# Side-chain preferences of an antibody Fv directed at a cyanobacterial HMA domain

The target is an HMA (heavy-metal-associated) domain-containing protein from Cyanophyceae, and the sequence used may be a single domain of it. The site consists mainly of helical surface, mixing nonpolar and charged side chains, together with neighbouring loops.

Target sequence: MTLKLSVPSIGCASCIETITKAIQSVDTSAIVTGDPASKSLDIDSQLSEVKIRELIAIAGHKAA

Starting Fv: VH: EVQLVQSGAEVKKPGASVKVSCKASGYTFTFSAIHWVRQAPGQGLEWIGYIFPNISMTTYRRKFQGRVTMTADTSTSTVYMELSSLRSEDTAVYYCARLDFLGGIIVGFLYWGQGTLVTVSS VL: DVQVTQSPSSLSASVGDRVTITCRSSQSIDDEDVVSSLSWYLHKPGKAPQLLIYEVSNRASGVPDRFSGSGSGTDFTLTISSLQPEDFATYYCQQIHGYTSTFGQGTKVEIK

Predicted complex (target, then binder):
């Protein structure tokens, strides 16, 4: 399933990389594409939206 | 049943290091962050940092930066906290705790280890 | 660094009393950029801390109705409506904000 989430705190590639690593550590097939300019993530994963939001929180970010 | 079991009490001299272990059971170890909290005698709770074991992602409170290292061994479901350059002020009970969620909402630390007394004396 | 301050540092009370503990944070929980949450714990000597309240006002499983939490922004309150003998302990508020967690300094509730 594909999610588009607003994550206002991503300001650089390293923020997106940290979130991507957290998600991919649970779903190795996940594809995460981030845009620091629009503060958005596109996530294609087998994980539920709830679990993805939890992993983003563990990485120190908030999905709006 | 979720359990966090910590290593036993330690006595150290100033300048030494200590490594405390926290063995997890009853849940999927790689899905949750483990936090470390300490309490010195007569003092309140003090957060040290956390590790997300699956990728060894760590964050430390600024005052411990450079002295603390957290690691994980996923094959034994164990996290470690090592504190170096020990001083008498580091005498405390050290706890590990799991960060919990309910339906995507942070619950905080529902499950705690039993605590490990570390005594630093000259 | 987030700073969390509790008031009072200690109090004396009798069984049946209404007890109110306040918590003030330097950082609002209404942050658009990072996850922020406030919780309350009970701590007795020789035991690990016990979660009482999460997300400002939600009681953790098994926590009696006499415990309630309220507040918003930077100001929060734990209330014990009728103090019981098992409630004599030290209470902590905690804010998780972004990458860090901060505990208040604690409030010791003692028997009068």
């Amino acid at each position: 399933m594909t999610l588009k989430l607003s994550v206002p705190s991503i300001g650089c590639a390293s923020c997106i990389e940290t979130i991507t690593k957290a998600i991919q550590s649970v779903d190795t097939s996940a594809i995460v594409t981030g845009d620091p300019a629009s503060k958005s993530l596109d996530i294609d994963s087998q994980l539920s939206e709830v679990k993805i939001r939890e992993l983003i929180a563990i990485a120190g970010h908030k999905a709006a | 049943e979720v359990q966090l079991v910590q290593s036993g009490a330690e006595v150290k001299k100033p300048g030494a290091s200590v490594k405390v272990s926290c063995k997890a059971s009853g849940y999927t170890f790689t899905f949750s962050a483990i936090h470390w909290v300490r309490q010195a005698p007569g003092q309140g709770l003090e957060w040290i940092g956390y590790i997300f074991p699956n990728i060894s992602m760590t964050t430390y409170r600024r005052k411990f930066q450079g002295r603390v290292t957290m690691t994980a061994d996923t094959s034994t479901s164990t996290v470690y906290m090592e504190l170096s350059s020990l001083r008498s002020e580091d005498t405390a009970v050290y706890y590990c705790a799991r960060l919990d969620f309910l339906g995507g909402i942070i619950v905080g630390f529902l499950y705690w280890g039993q605590g490990t007394l570390v005594t630093v004396s000259s | 660094d987030v700073q969390v301050t509790q008031s009072p540092s200690s109090l004396s009370a009798s069984v049946g009393d209404r007890v109110t503990i306040t918590c003030r944070s330097s950082q609002s929980i209404d942050d658009e950029d990072v996850v922020s949450s406030l919780s309350w714990y009970l701590h007795k000597p020789g035991k690990a801390p016990q979660l009482l309240i999460y997300e400002v006002s939600n009681r953790a499983s098994g926590v009696p109705d006499r415990f309630s939490g309220s507040g918003s922004g930077t100001d929060f309150t734990l209330t014990i409506s009728s103090l019981q003998p098992e409630d004599f302990a030290t209470y902590y508020c905690q804010q998780i904000h972004g990458y860090t967690s901060t505990f208040g300094q604690g409030t010791k509730v003692e028997i009068k």

Binder residues are marked HC (heavy chain) or LC (light chain) and numbered sequentially along each chain. All structures and outcomes are predictions, with no affinity measurements behind them.

In the starting model, HC F52, M57 and F101 gather around target I58, while the first LC binding loop reaches target S9 and K62. Each mutant is made from, and compared with, the parent sequence, meaning the best design up to that point.

## 1. HC F31E/LC D33Y

The calculation strongly favors HC F31E/LC D33Y, which becomes the parent sequence. HC E31 keeps the phenylalanine's contact with target V26 and adds a salt bridge to target K51. LC Y33 retains the aspartate's packing and backbone hydrogen bond with target S9, and gains packing against target P8 and a main-chain bond with target K62. Hydrogen bonds from HC N54 to the target S25 side chain and from LC Y99 to the target A59 backbone disappear. Charge pairing and broader packing plausibly outweigh these losses, though neither replacement is tested alone.

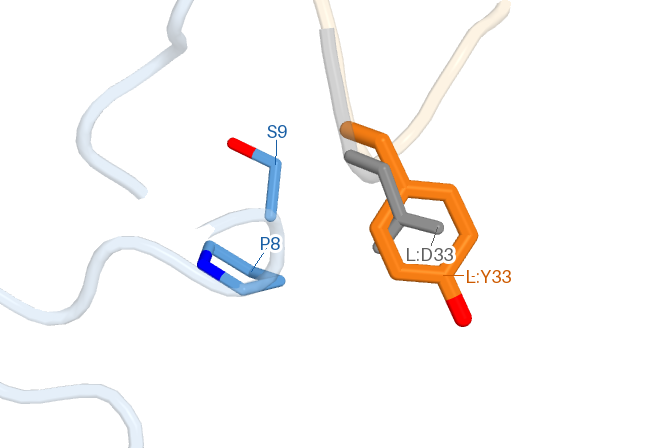
LC D33Y beside target P8 and S9, with the old side chain gray, the new one orange and target residues blue. Throughout, dashed lines are the polar contacts of just the one model drawn; the text counts only contacts that most of the models share.

## 2. HC N54S

HC N54S makes no appreciable difference, and the parent sequence stays. The asparagine rests against target S25 and hydrogen-bonds to its backbone, whereas serine bonds to its side chain. One small polar contact appears to substitute for another.

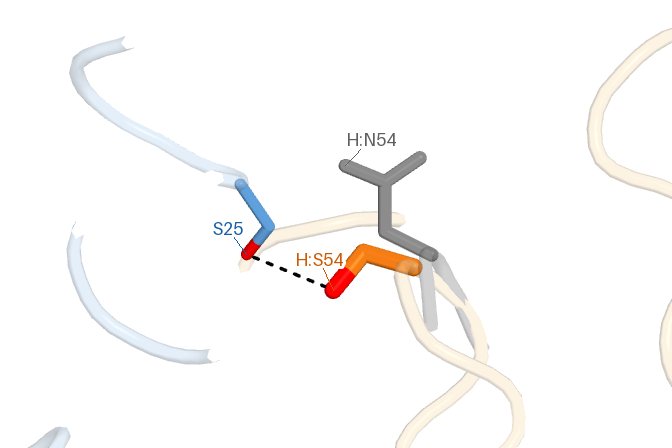
HC N54S beside target S25.

## 3. HC F52T/LC Y33T

HC F52T/LC Y33T is strongly disfavored by the calculation. In the parent sequence, HC F52 covers a nonpolar patch formed by target A22, L55 and I58, and LC Y33 lies against target P8 and S9. Threonine probably cannot span the same surfaces, but the mutant cannot be placed reliably, so its contacts are unknown.

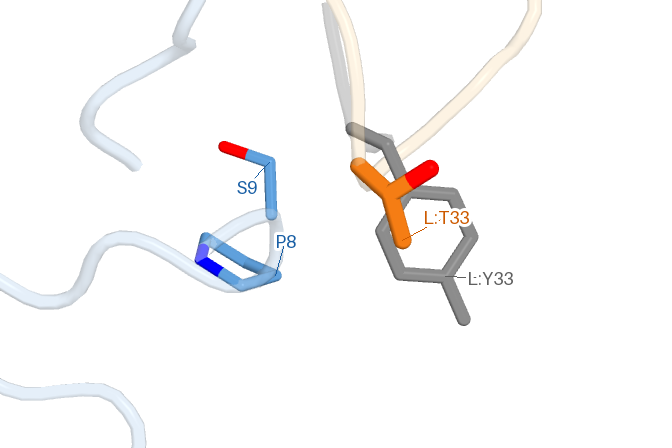
LC Y33T with target P8 and S9.

## 4. HC A33F/LC Y33L

The calculation weighs heavily against HC A33F/LC Y33L. No dependable complex emerges to show what either new residue does. HC A33 only grazes target I58, and a phenyl ring there might crowd its neighbours, although the simultaneous loss of the LC tyrosine beside target P8 leaves the cause open.

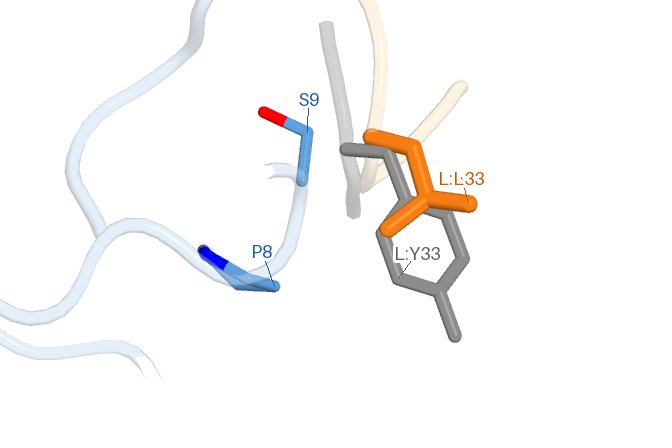
LC Y33L with target P8 and S9.

## 5. HC Y50W/LC E32L

The mutant HC Y50W/LC E32L is disfavored. HC Y50 hydrogen-bonds to the backbone of target I58, while tryptophan, which lacks the hydroxyl, merely brushes that residue. LC E32 packs against target P8, but leucine makes only glancing contact with target P8 and K62. Either loss could explain the decline.

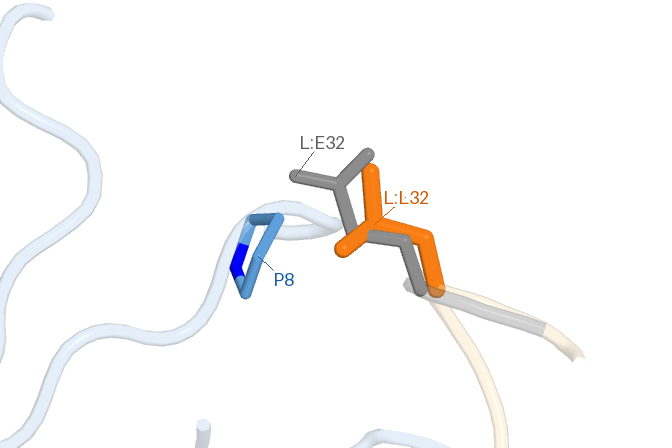
LC E32L next to target P8.

## 6. HC F52I/LC Y33N

Combining the replacements HC F52I/LC Y33N is strongly disfavored. Rings are removed from both the target A22, L55 and I58 patch and the target P8 and S9 loop, and the resulting model is too uncertain to assign contacts. Isoleucine is still nonpolar, which hints that shape matters at HC 52, but the LC replacement may contribute.

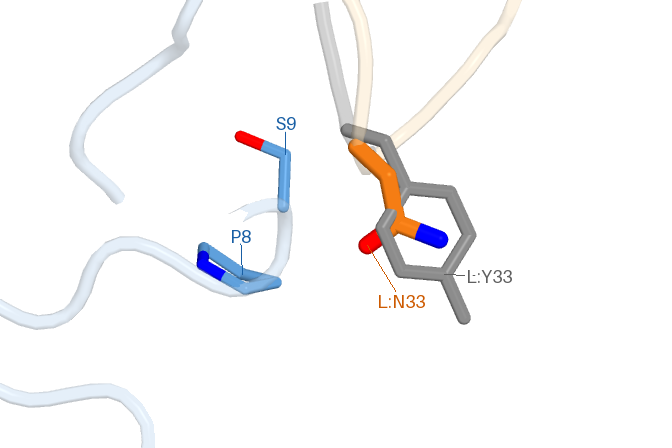
LC Y33N near target P8 and S9.

## 7. HC I55E/G103N

The calculation disfavors HC I55E/G103N. HC I55 leans on target K21, yet glutamate holds no lasting contact despite its complementary charge. Nonpolar packing along the lysine's carbon chain may suit this spot better. HC 103 stays at the fringe of target V50 and E54 as either glycine or asparagine.

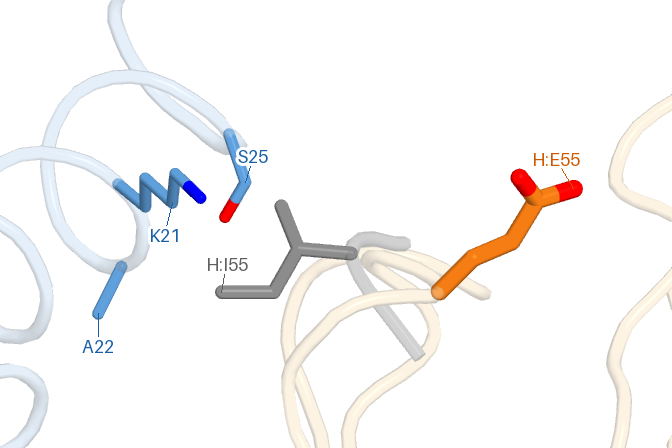
HC I55E with target K21, A22 and S25.

## 8. HC G103K/LC Y99R

HC G103K/LC Y99R is favored by the calculation, and both replacements enter the parent sequence. Where LC Y99 packs against target G60, arginine covers target A59 as well, perhaps because its flexible chain can follow the end of the helix. HC K103, like the glycine, scarcely meets target V50 and E54. The contacts point toward the arginine without isolating its effect.

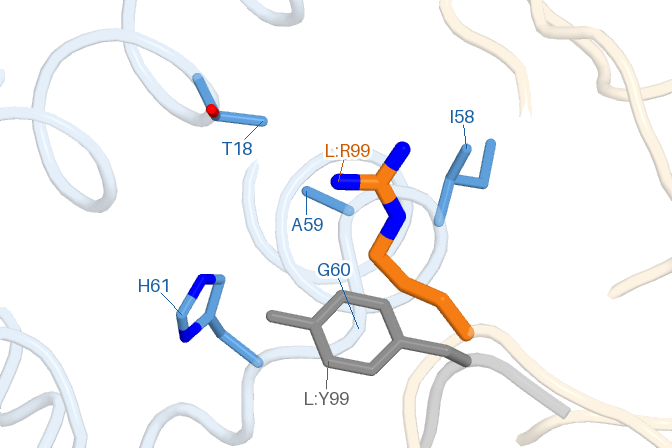
LC Y99R with target T18, I58, A59, G60 and H61.

## 9. HC S32N

HC S32N is neither favored nor disfavored, and is not retained. Neither serine nor asparagine keeps a stable contact with the target, which is consistent with a position that contributes little directly.

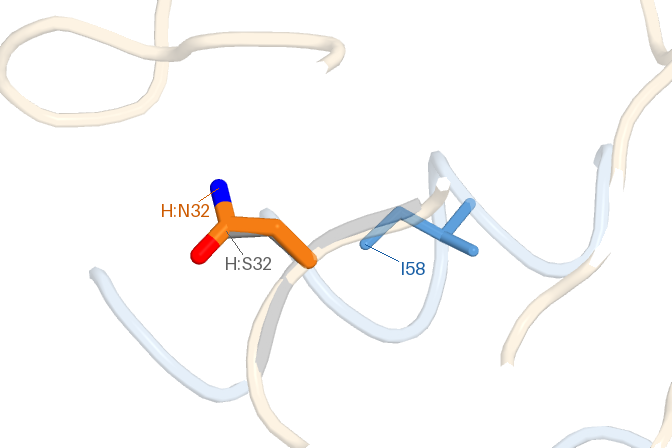
HC S32N shown with target I58.

## 10. HC F101K

The single replacement HC F101K is strongly disfavored. The phenyl ring lies across target E54, A57 and I58, on successive turns of a helix, whereas the lysine mutant gives no trustworthy arrangement. A possible attraction to target E54 apparently cannot make up for a broad nonpolar face.

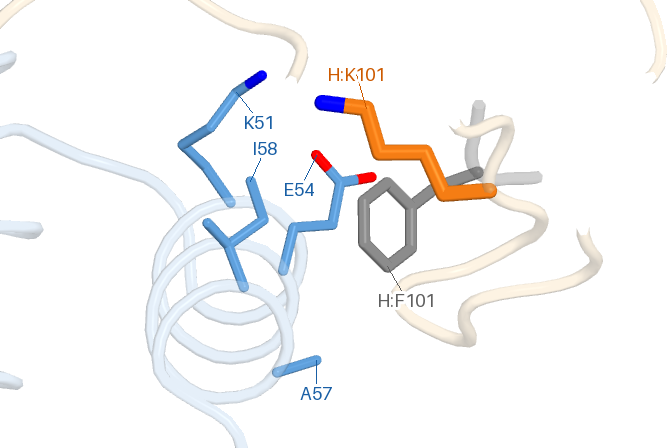
HC F101K with target K51, E54, A57 and I58.

## 11. HC K103N

The calculation is indifferent to HC K103N, so lysine remains. Both side chains only skim target V50 and E54, suggesting that positive charge is unnecessary here. This tolerance of asparagine also makes HC I55E the likelier liability in mutant 7.

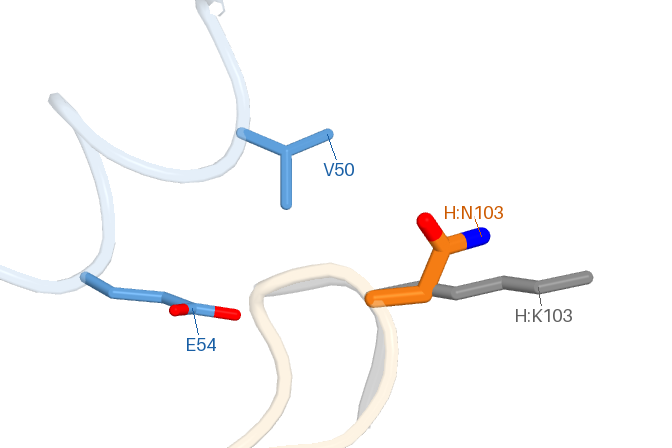
HC K103N near target V50 and E54.

## 12. HC E31W/F52K

HC E31W/F52K is disfavored by a wide margin. HC W31 packs against target V26 and K51 and bonds to the latter through its own backbone, but the salt bridge is gone. HC K52 keeps contact with target I58 and hydrogen-bonds to target S25, abandoning target A22 and L55. Elsewhere, HC I55 gains target S25 and LC R99 loses target G60. The new contacts seem a poor exchange for a charge pair and coverage of the nonpolar patch.

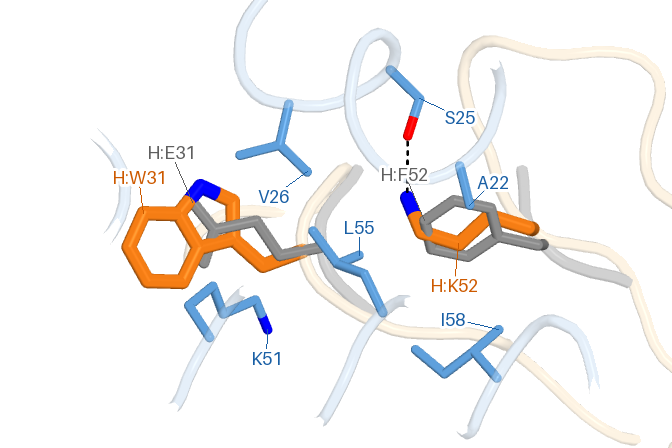
HC E31W/F52K with target A22, S25, V26, K51, L55 and I58.

## 13. HC E31L/F101L

The calculation strongly disfavors HC E31L/F101L. HC L31 still meets target V26 but cannot form the salt bridge with target K51, and HC L101 keeps target E54 and I58 while losing A57. LC R99 also leaves target G60. New hydrogen bonds, from HC N54 to target S25 and from the HC K103 backbone to target E54, do not compensate. Nonpolar character alone seems insufficient at one or both positions.

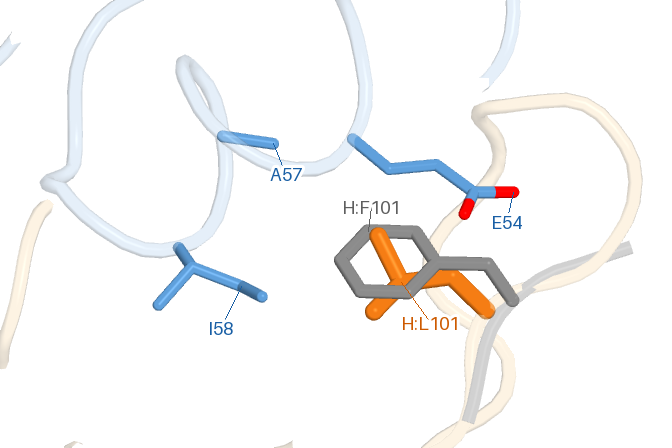
HC F101L with target E54, A57 and I58.

## 14. HC N54G/LC Y33D

HC N54G/LC Y33D comes out about level with the parent sequence, which is kept. Glycine gives up the hydrogen bond to the target S25 backbone. Aspartate preserves the backbone bond to target S9 but loses the packing on target P8 and S9 and the bond to K62. Unless the replacements offset each other, these contacts are dispensable, which indirectly suggests that HC F31E matters more in mutant 1.

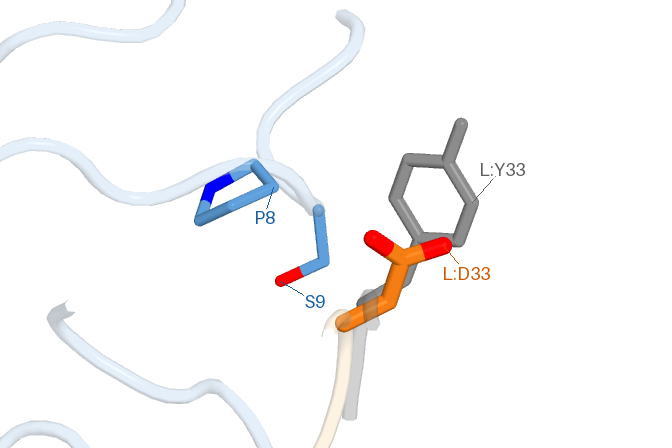
LC Y33D beside target P8 and S9.

## 15. HC F101H/LC Y33L

With HC F101H/LC Y33L, the design is strongly disfavored. LC L33 reproduces the tyrosine's contacts with target P8, S9 and K62, whereas HC H101 holds target E54 and I58 but no longer A57. The smaller, more polar ring is therefore the more probable cause.

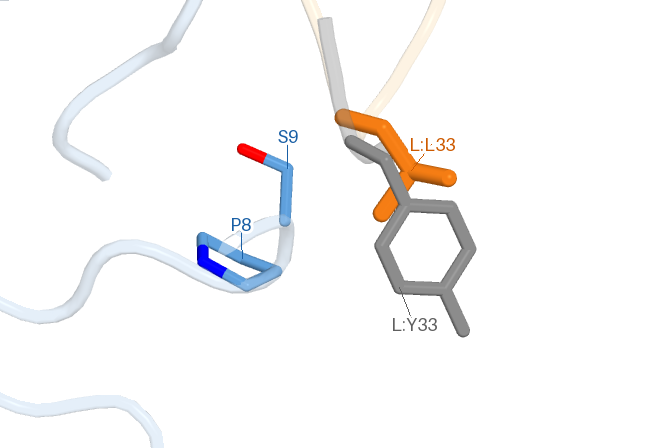
LC Y33L beside target P8 and S9.

## 16. HC G104N/LC Y33Q

HC G104N/LC Y33Q is disfavored by the calculation. The HC G104 backbone hydrogen-bonds to target E54, while asparagine instead rests against target R53, possibly because a side chain alters the loop's course. LC Q33 maintains the contacts with target P8 and S9 and adds a bond to the S9 backbone, but loses the one to target K62. Either lost main-chain interaction may contribute.

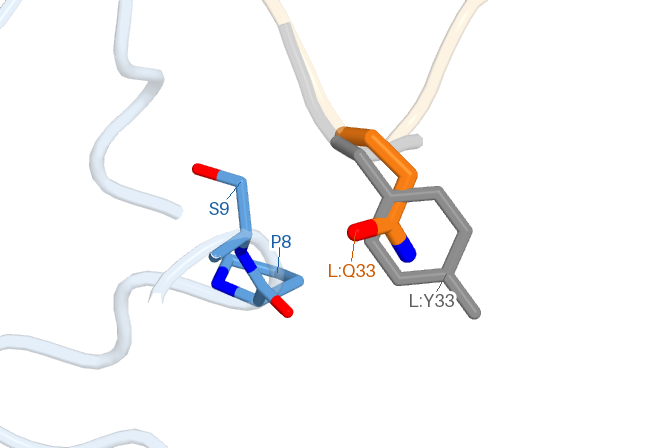
LC Y33Q with target P8 and S9.

## 17. HC N54P

The calculation favors HC N54P, and it joins the parent sequence. Proline packs against target S25 in place of the asparagine's hydrogen bond to that residue's backbone. Since serine, and glycine in a double mutant, change little, that bond seems unimportant. Proline may help by stiffening the loop in a suitable shape while supplying a compact contact.

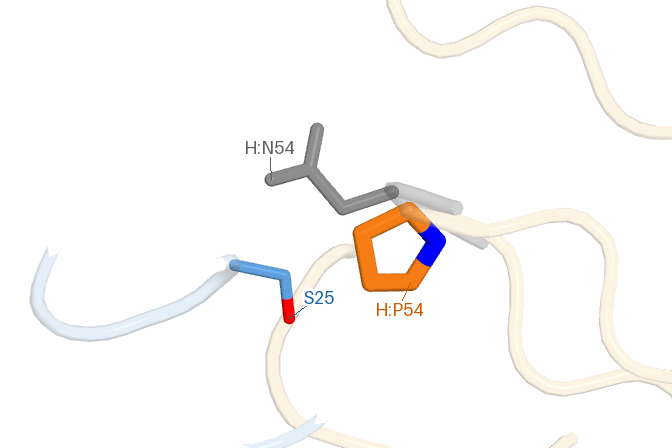
HC N54P beside target S25.

## 18. HC F101N

HC F101N is heavily disfavored. Asparagine retains contact with target E54 but not with target A57 or I58, and LC V35 shifts from target G60 to K62. A short polar side chain presumably leaves the nonpolar helix face poorly covered.

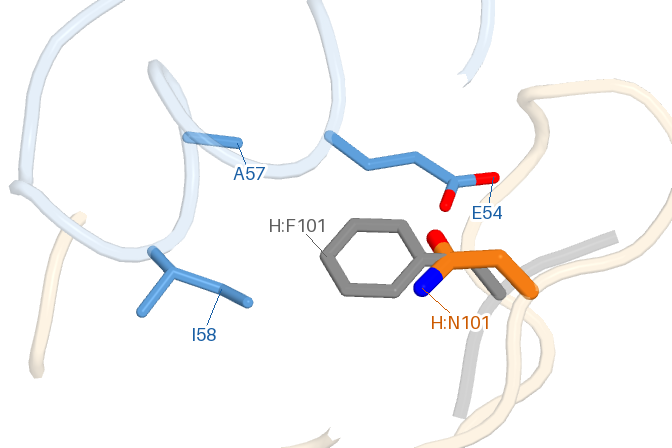
HC F101N with target E54, A57 and I58.

## The resulting design and what the target prefers

The best design is mutant 17, which carries HC F31E/N54P/G103K and LC D33Y/Y99R. The calculation strongly favors it over the starting Fv, and its interface is predicted with confidence.

Final Fv: VH: EVQLVQSGAEVKKPGASVKVSCKASGYTFTESAIHWVRQAPGQGLEWIGYIFPPISMTTYRRKFQGRVTMTADTSTSTVYMELSSLRSEDTAVYYCARLDFLKGIIVGFLYWGQGTLVTVSS VL: DVQVTQSPSSLSASVGDRVTITCRSSQSIDDEYVVSSLSWYLHKPGKAPQLLIYEVSNRASGVPDRFSGSGSGTDFTLTISSLQPEDFATYYCQQIHGRTSTFGQGTKVEIK

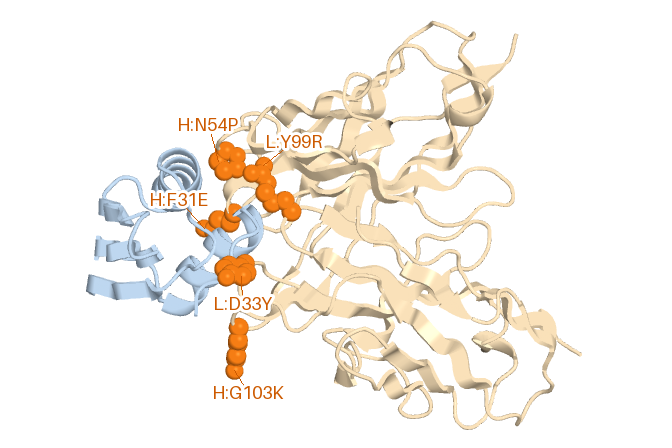
The final complex, with the target pale blue, the binder pale orange and side chains that differ from the start as orange spheres.

The predictions favor an aromatic core around target I58. The clearest case is phenylalanine at HC 101, spanning target E54, A57 and I58: lysine and asparagine are each strongly disfavored alone, as are leucine and histidine in double mutants. Phenylalanine also appears preferred at HC 52, over target A22, L55 and I58, although it is only ever replaced alongside another residue.

Around this core, the favored designs have glutamate at HC 31 to pair with target K51, proline at HC 54 against target S25, and arginine at LC 99 along target A59 and G60. Of these, only proline is shown to help on its own. Paired replacements also support keeping the hydroxyl of HC Y50 for the target I58 backbone, a nonpolar HC I55 against target K21, and HC G104 for its backbone bond to target E54. HC 32 and HC 103 tolerate the polar alternatives tried, and LC 33 may also allow variety, since several residues preserve its backbone bond to target S9.

For predicted binding, the changes to avoid are smaller, polar or charged substitutes for the core phenylalanines and, less certainly, added bulk at HC 33 or HC 104 and loss of the acidic partner for target K51.